# Reviewing an antibody Fv against cuticular protein ACP-22

An arginine near the end of the target's last strand marks this site: in the starting complex it meets both an aromatic ring and a carboxylate from the antibody. The target is the chitin-binding R&R domain of adult-specific cuticular protein ACP-22 from Tenebrio molitor.

Target sequence: HPEYHSDYHVADHKTKDFKSKHEVRDGYKVKGTYSLLEPDHKTVRVVDYVSDKKRGFIARVSYRKHH

Starting Fv: VH: EVQLVESGGGLVQPGGSLRLSCAASGFLFSFSFMNWVRQAPGKGLEWVGEIKLIILNYTTHYAESVKGRFTISRDDSKNSLYLQMNSLKTEDTAVYYCARDKGGIALDDDDDYEEDPWGQGTTVTVSS VL: DIVMTQTPLSLSVTPGQPASISCKSSQSVLTKNGIILLNWVLQKPGQSPQRLIYEASKRDSGVPDRFSGSGSGTDFTLKISRVEAEDVGVYYCMQTYELTTFGQGTKLEIK

Here is the predicted structure of the unmutated complex.
């Protein structure tokens, strides 16, 4: 019975890589979110996802303006 | 259960300073965009400012009416949001709320999209 | 800034009758993948605000189904199919697409 939480953050000014992720697992269900700053540096991509036996993998992408 | 609890309000003279706190629980605070919103007596809701995520270097934006006088900060390790108010004016008199702006979309019944409470607010009164 | 304009600003309704509140945004609040970042918030007398509708049309948990939201682009509507005494308060539309801005509020009263 796998069970875990995972957090991941990157803010690298030299490579311009800005992203973060949070994920939880309880058995075969996985649920999480990650965010990244798009290469244009004007948009944040947010992806929410869930994976389980019933639904398989489902993800939704949303965008937020960044100034 | 999602909760937001504001504190630190009080009576202060014009030109004074006050620091508000917001304690958050029941959600991924470090992955949430956070806002301060206020309501002057008998008036509508007014956005005060926002603070973004660590991947956006905690960038802040402010309403023109408070720019240069108010500073928003957050401590993700303490699930806490702060509002430092300087050079207070009588027109800053209001109830102050912290508010979460969800960054993502609910995908199942266990998501907290159904629990987007506002706290009770904390009252700031600026008068002589 | 995105300006949110509500009409009417005040509404007096006989119990059991429908009510409709309009909200217009000065710019689209639709994300490029089709998500509408428009909320409706109710502040009952003496209470903190509470969200009723998110993504223009989705009800929060515990919100009666007599409340419905609709619209796209820049024009949005909140409808109450049969107003009850507990529905009194001030209704705000609110966008979170670019910063956060509120409409002026619509005060709903019982006639």
């Amino acid at each position: 019975h796998p069970e875990y939480h995972s957090d991941y953050h990157v803010a690298d000014h030299k490579t311009k890589d800005f992203k973060s992720k949070h994920e939880v697992r309880d058995g075969y269900k996985v649920k999480g979110t990650y965010s990244l700053l798009e290469p244009d540096h004007k948009t944040v991509r947010v992806v929410d996802y869930v994976s389980d036996k019933k639904r398989g993998f489902i993800a939704r992408v949303s965008y937020r303006k960044h100034h | 259960e999602v909760q937001l609890v504001e504190s630190g309000g009080g009576l202060v003279q014009p030109g004074g300073s006050l620091r508000l706190s917001c304690a958050a629980s029941g959600f991924l605070f470090s992955f949430s965009f956070m806002n301060w919103v206020r309501q002057a007596p008998g008036k509508g809701l007014e956005w005060v400012g926002e603070i973004k995520l660590i991947i956006l270097n905690y960038t802040t934006h402010y309403a023109e009416s408070v720019k240069g006088r108010f500073t928003i900060s957050r401590d993700d390790s303490k699930n806490s949001l702060y509002l430092q108010m300087n050079s207070l004016k009588t027109e800053d008199t209001a109830v102050y709320y912290c508010a979460r702006d969800k960054g993502g979309i609910a995908l199942d019944d266990d998501d907290d999209y159904e629990e987007d409470p506002w706290g009770q607010g904390t009252t700031v009164t600026v008068s002589s | 800034d995105i300006v949110m304009t509500q009409t009417p600003l005040s509404l007096s309704v006989t119990p059991g009758q429908p009510a409709s509140i309009s909200c217009k945004s000065s710019q689209s609040v639709l994300t490029k993948n089709g998500i509408i970042l428009l909320n409706w918030v109710l502040q009952k007398p003496g209470q903190s605000p509470q969200r009723l509708i998110y993504e223009a049309s989705k009800r929060d948990s515990g919100v009666p189904d007599r409340f419905s939201g609709s619209g796209s682009g820049t024009d949005f509507t909140l409808k109450i199919s049969r107003v009850e005494a507990e529905d009194v308060g001030v209704y705000y539309c609110m966008q979170t697409y670019e910063l956060t801005t509120f409409g002026q509020g619509t005060k709903l009263e019982i006639k």

Every complex described here is a computed model, and every binding outcome is a prediction drawn from such models. Antibody residues carry H: or L: for the heavy or light chain, and target residues have no prefix. Numbering runs sequentially along each chain and follows no antibody scheme. Each variant is built on the incumbent, the best design so far, and compared with it.

## H:G103K

H:G103K, in CDR-H3, is predicted to impair binding. The glycine makes a backbone hydrogen bond to Ser62, while the lysine variant cannot be placed reliably on the target. A long cationic side chain may be unwelcome so near Arg64, though that is an inference. The starting design remains the incumbent.

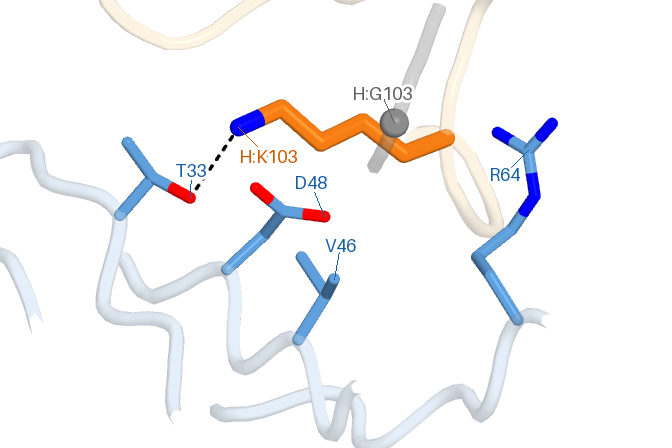
H:G103K near target Thr33, Val46, Asp48 and Arg64, with the old side chain gray, the new one orange and target residues blue. The close-ups each come from a single predicted structure, whose polar contacts are dashed; the description keeps to bonds found in a majority of the models.

## H:T59Y

H:T59Y, in CDR-H2, is predicted to be tolerated, with no clear gain. The threonine rests against His66 in the target's tail. The tyrosine variant has no dependable pose, so contacts cannot explain why the larger ring makes little difference. Threonine stays.

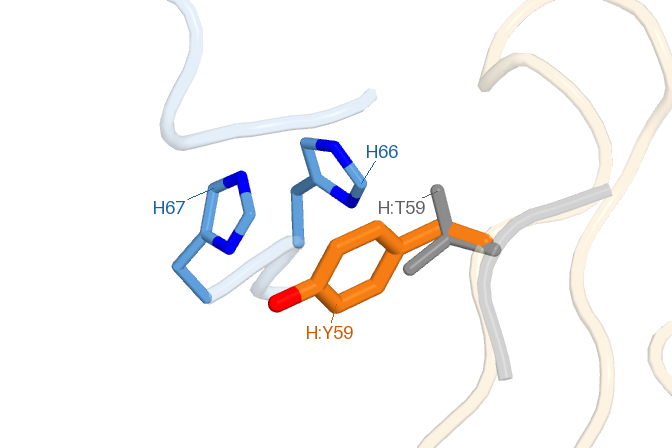
H:T59Y beside target His66 and His67.

## H:K52R

The CDR-H2 edit H:K52R is predicted to improve binding greatly. Lysine hydrogen-bonds to His66, whereas arginine reaches the backbone of Lys65, despite bringing its charge close to Arg64. Its broad guanidinium group plausibly offers better donor geometry to this stretch of backbone.

Elsewhere, H:Ala106 gains a backbone hydrogen bond to Arg60, while H:Ile55 loses contact with Ser20, H:Leu107 with Arg55 and H:Asp108 with Lys29. This variant becomes the incumbent.

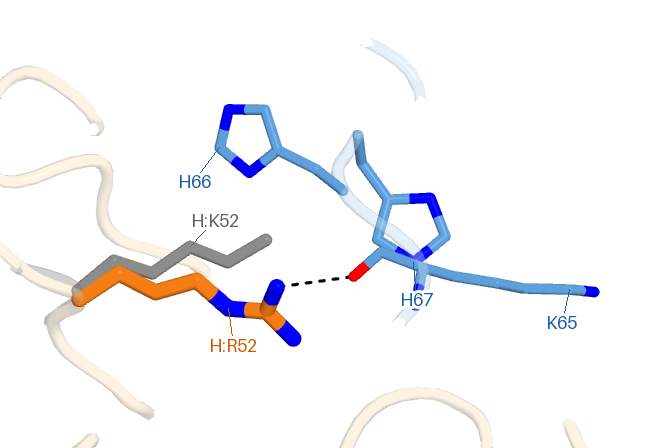
H:K52R with target Lys65, His66 and His67.

## H:G103L + H:A106L + H:D111P

Together, H:G103L + H:A106L + H:D111P in CDR-H3 are predicted to be advantageous. H:Leu103 trades glycine's bond to Ser62 for packing against Val46 and Arg64. Position 106 loses its backbone bond to Arg60, and position 111 has no lasting contact before or after. H:Arg52 adds a hydrogen bond to His66 and no longer crowds Arg64, which also parts from H:Phe33.

Covering valine and the aliphatic stem of arginine suits leucine, but no edit can be credited alone. All three are carried forward.

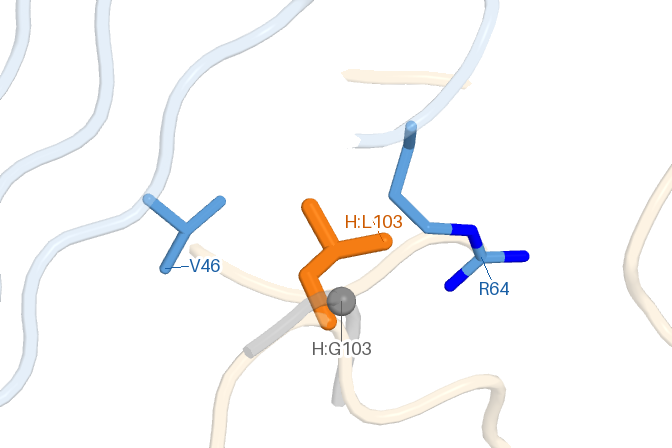
H:G103L with target Val46 and Arg64.

## L:E98D

Predicted binding is essentially unchanged by L:E98D in CDR-L3. The shorter acid keeps the salt bridge to Lys65 and hydrogen-bonds to His67, where glutamate simply lies against it. Neighbouring L:Tyr97 loses touch with Lys65. Either acid appears able to serve here, and the incumbent keeps glutamate.

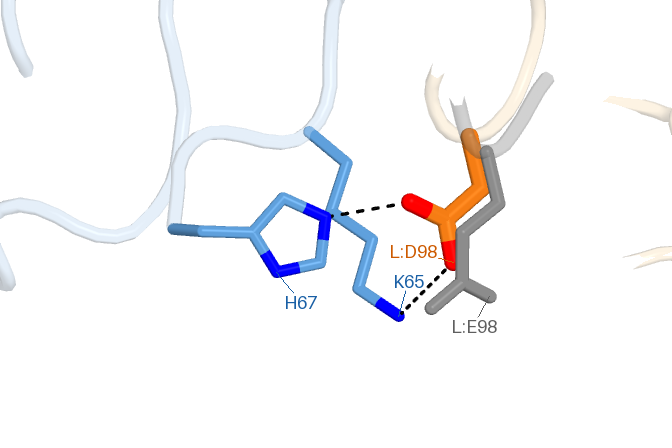
L:E98D with target Lys65 and His67.

## H:I54L + H:D112Y + L:Y97W

The combination H:I54L + H:D112Y + L:Y97W is predicted to be damaging. H:Leu54 touches His9 as isoleucine does. Unlike the unengaged aspartate, H:Tyr112 lies against Lys31, Tyr49 and Val50 and bonds to the backbone of the latter two. L:Trp97 extends tyrosine's Lys65 contact to Tyr63 and Arg64 and adds a main-chain bond with Lys65.

Against these gains, H:Ile105 loses Asp48 and Arg60, and H:Thr59 loses His66. The new rings may come at the cost of established contacts, but the cause is not isolated. The edits are dropped.

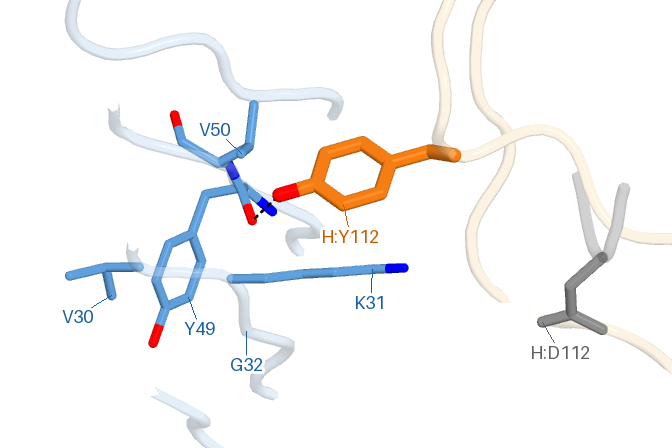
H:D112Y with target Val30, Lys31, Gly32, Tyr49 and Val50, the old binder superimposed on the new pose.

## H:K102Q + H:D112Y + L:Y97W

H:K102Q + H:D112Y + L:Y97W is predicted to be tolerated, without benefit. H:Gln102 makes a backbone hydrogen bond to Arg64, which the lysine only grazes. L:Trp97 again spans Tyr63 to Lys65, and H:Thr59 again loses His66. This time H:Tyr112 finds no stable partner, which casts doubt on its earlier placement.

H:Ile105 keeps its contacts, perhaps explaining the milder result, although the two variants differ at both H:54 and H:102. The incumbent stands.

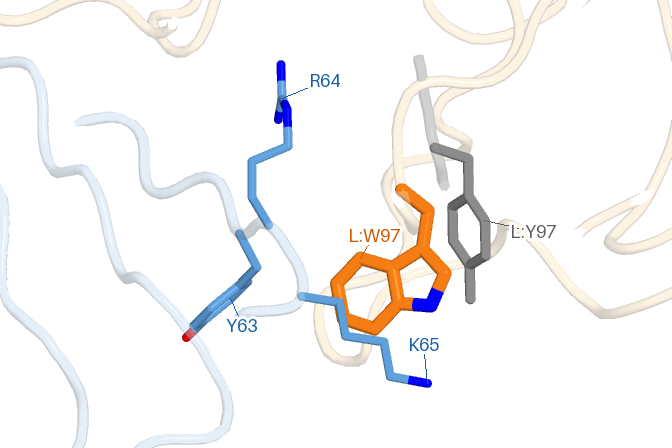
L:Y97W along target Tyr63, Arg64 and Lys65.

## H:D110W

H:D110W, in CDR-H3, is predicted to improve binding. The incumbent's aspartate forms a salt bridge with Lys31, while tryptophan lies across His22, Lys31 and Gly32. Adjacent H:Asp109 gains contact with Lys29 and a backbone hydrogen bond to Lys31.

A glycine in a strand leaves room for a flat ring, and covering that patch is probably worth more than an exposed ion pair. The edit joins the incumbent.

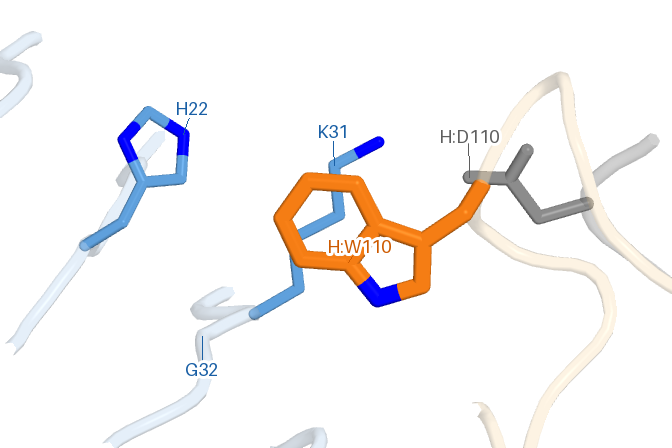
H:D110W with target His22, Lys31 and Gly32.

## H:R52G + L:K58N + L:E98D

H:R52G + L:K58N + L:E98D is predicted to be severely damaging. Glycine gives up arginine's hydrogen bonds to His66 and the Lys65 backbone. In CDR-L2, L:Asn58 removes a positive charge near Arg60 but makes no lasting contact, and L:Asp98 retains Lys65 and His67. A new salt bridge from H:Glu50 to Arg64 does not rescue the variant.

Since L:E98D alone is tolerated and position 52 has already proved sensitive, losing arginine is the likeliest cause, though L:K58N may contribute. None is kept.

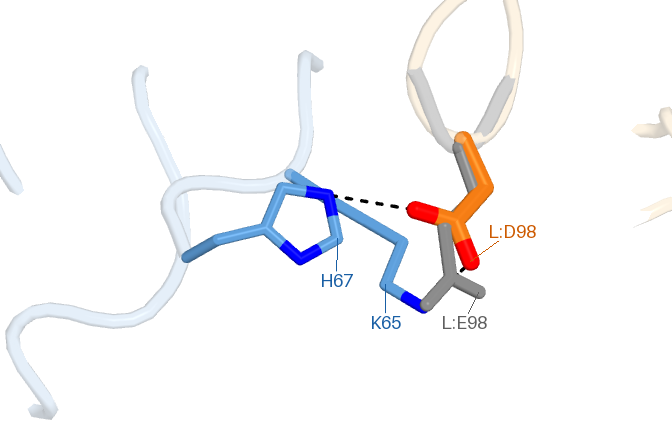
L:E98D beside target Lys65 and His67.

## L:T96W

The CDR-L3 edit L:T96W is predicted to impair binding, though with some doubt. Both residues hydrogen-bond to Arg64 through the backbone, so the indole adds no direct contact. H:Ser30 gains a bond to His9, but L:Glu98 loses its bond to His67, L:Ile35 leaves Ser62 and H:Ile55 leaves Leu36. The bulk may shift the fit, and threonine is retained.

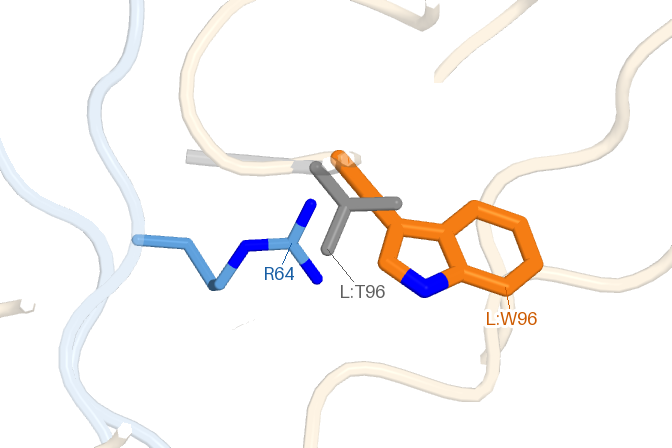
L:T96W with target Arg64.

## H:D101V

H:D101V, in CDR-H3, is predicted to be tolerated, leaving binding about level. Valine abandons the salt bridge to Arg64. H:Lys102 and H:Leu103 gain backbone bonds to that arginine as L:Thr96 loses its own. The ion pair seems dispensable, perhaps because the backbone compensates. The incumbent is unchanged.

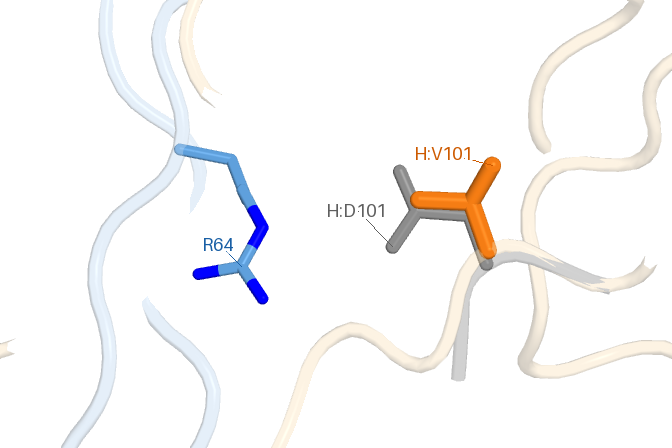
H:D101V near target Arg64.

## H:L103R

H:L103R is predicted to impair binding sharply. Leucine sits against Val46 and Arg64, whereas the arginine variant yields no trustworthy pose. Taken with the earlier lysine result, this suggests that a nonpolar patch flanked by a target arginine rejects long, positive side chains. Leucine stays.

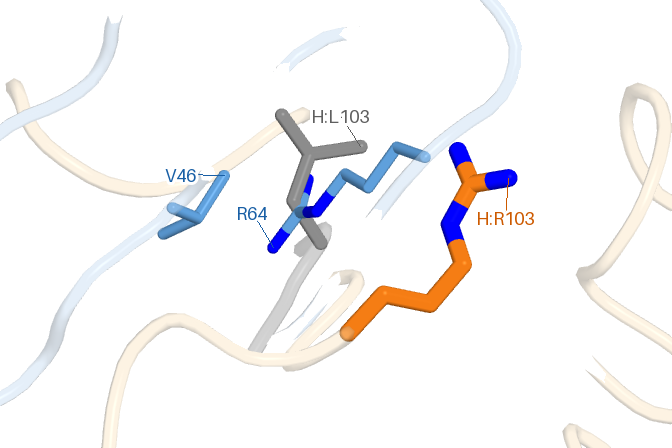
H:L103R with target Val46 and Arg64.

## H:D101E

The prediction for H:D101E is neutral. Glutamate preserves aspartate's salt bridge to Arg64. Backbone bonds appear from H:Lys102 to Arg64 and H:Ile105 to Ser62, while losses include the bridge between L:Lys32 and Glu38. Neither lengthening nor removing the acid makes much difference, and aspartate remains.

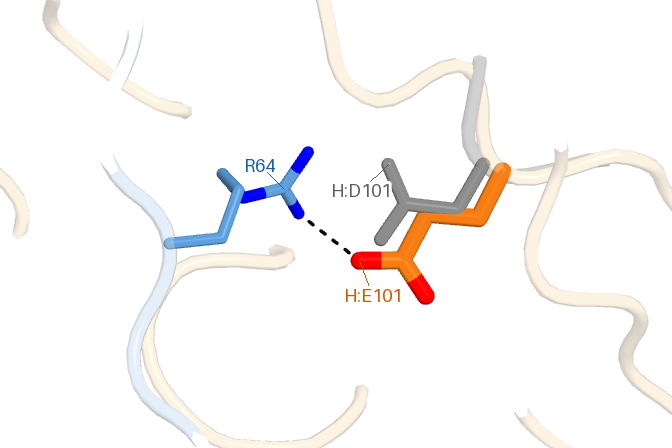
H:D101E beside target Arg64.

## H:I55Q

H:I55Q, in CDR-H2, is predicted to be strongly damaging. Isoleucine nestles among Phe18, Lys19, Ser35 and Leu36, and the model cannot settle on a placement with glutamine. A flexible polar amide is presumably a poor substitute for branched hydrocarbon on this surface. The edit is discarded.

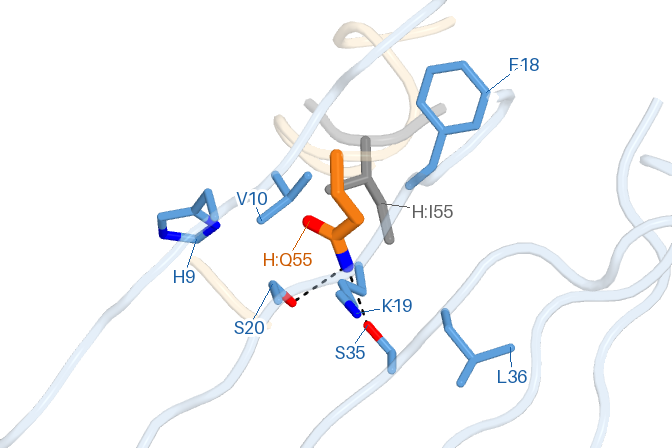
H:I55Q with target His9, Val10, Phe18, Lys19, Ser20, Ser35 and Leu36.

## L:K32Y

In CDR-L1, L:K32Y is predicted to be tolerated but no better. Tyrosine keeps lysine's contact with Tyr63 and adds a hydrogen bond to it, while giving up the salt bridge to Glu38. Some packing elsewhere also lapses, including H:Leu103 on Val46. The changes appear to cancel, and lysine is kept.

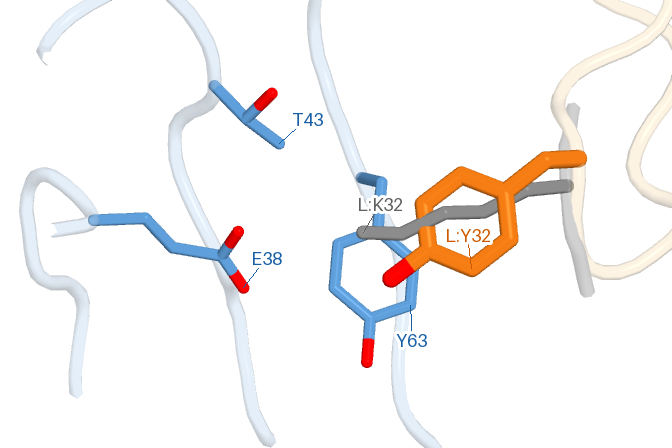
L:K32Y with target Glu38, Thr43 and Tyr63.

## H:K52R + H:G103L + H:A106L + H:D110W + H:D111P

The best design overall carries these five heavy-chain edits and the original light chain. It is predicted to bind far better than the start, with a confidently modelled interface.

Final Fv: VH: EVQLVESGGGLVQPGGSLRLSCAASGFLFSFSFMNWVRQAPGKGLEWVGEIRLIILNYTTHYAESVKGRFTISRDDSKNSLYLQMNSLKTEDTAVYYCARDKLGILLDDWPDYEEDPWGQGTTVTVSS VL: DIVMTQTPLSLSVTPGQPASISCKSSQSVLTKNGIILLNWVLQKPGQSPQRLIYEASKRDSGVPDRFSGSGSGTDFTLKISRVEAEDVGVYYCMQTYELTTFGQGTKLEIK

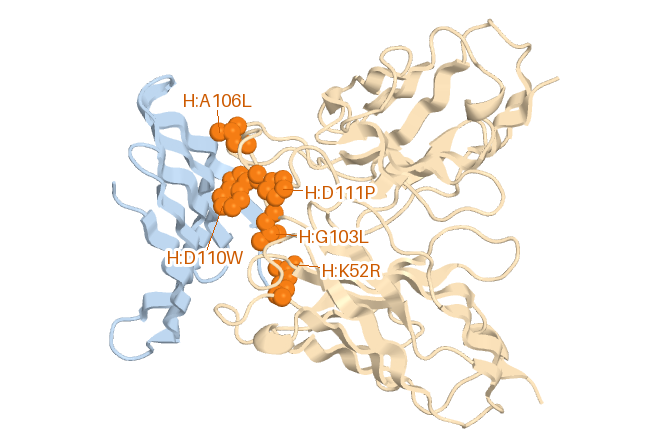
The whole final complex, with the target pale blue, the binder pale orange and side chains that differ from the start as orange spheres.

## What this target wants

The predictions favor nonpolar cover across the target's strands, together with hydrogen bonds to its tail. The best-supported choices are arginine at H:52 for His66 and the Lys65 backbone, isoleucine at H:55 against Phe18 and Leu36, and tryptophan at H:110 over Gly32. Leucine suits H:103, by Val46 and Arg64, although its advantage over glycine is seen only alongside other edits.

H:Phe31 against His9 and His22, H:Leu56 against Leu37 and Val44, and H:Leu107 against Val50 and Ile58 extend the modelled packing, but no variant tests them. There is latitude at L:98, which takes either acid, at H:101, which takes either acid or valine, and at L:32, which takes lysine or tyrosine.

The predictions disfavor positive charge at H:103, a polar amide at H:55, and probably glycine at H:52 or a bulky ring at L:96. Added contacts are not enough on their own: neither variant with larger aromatics at H:112 and L:97 improves predicted binding.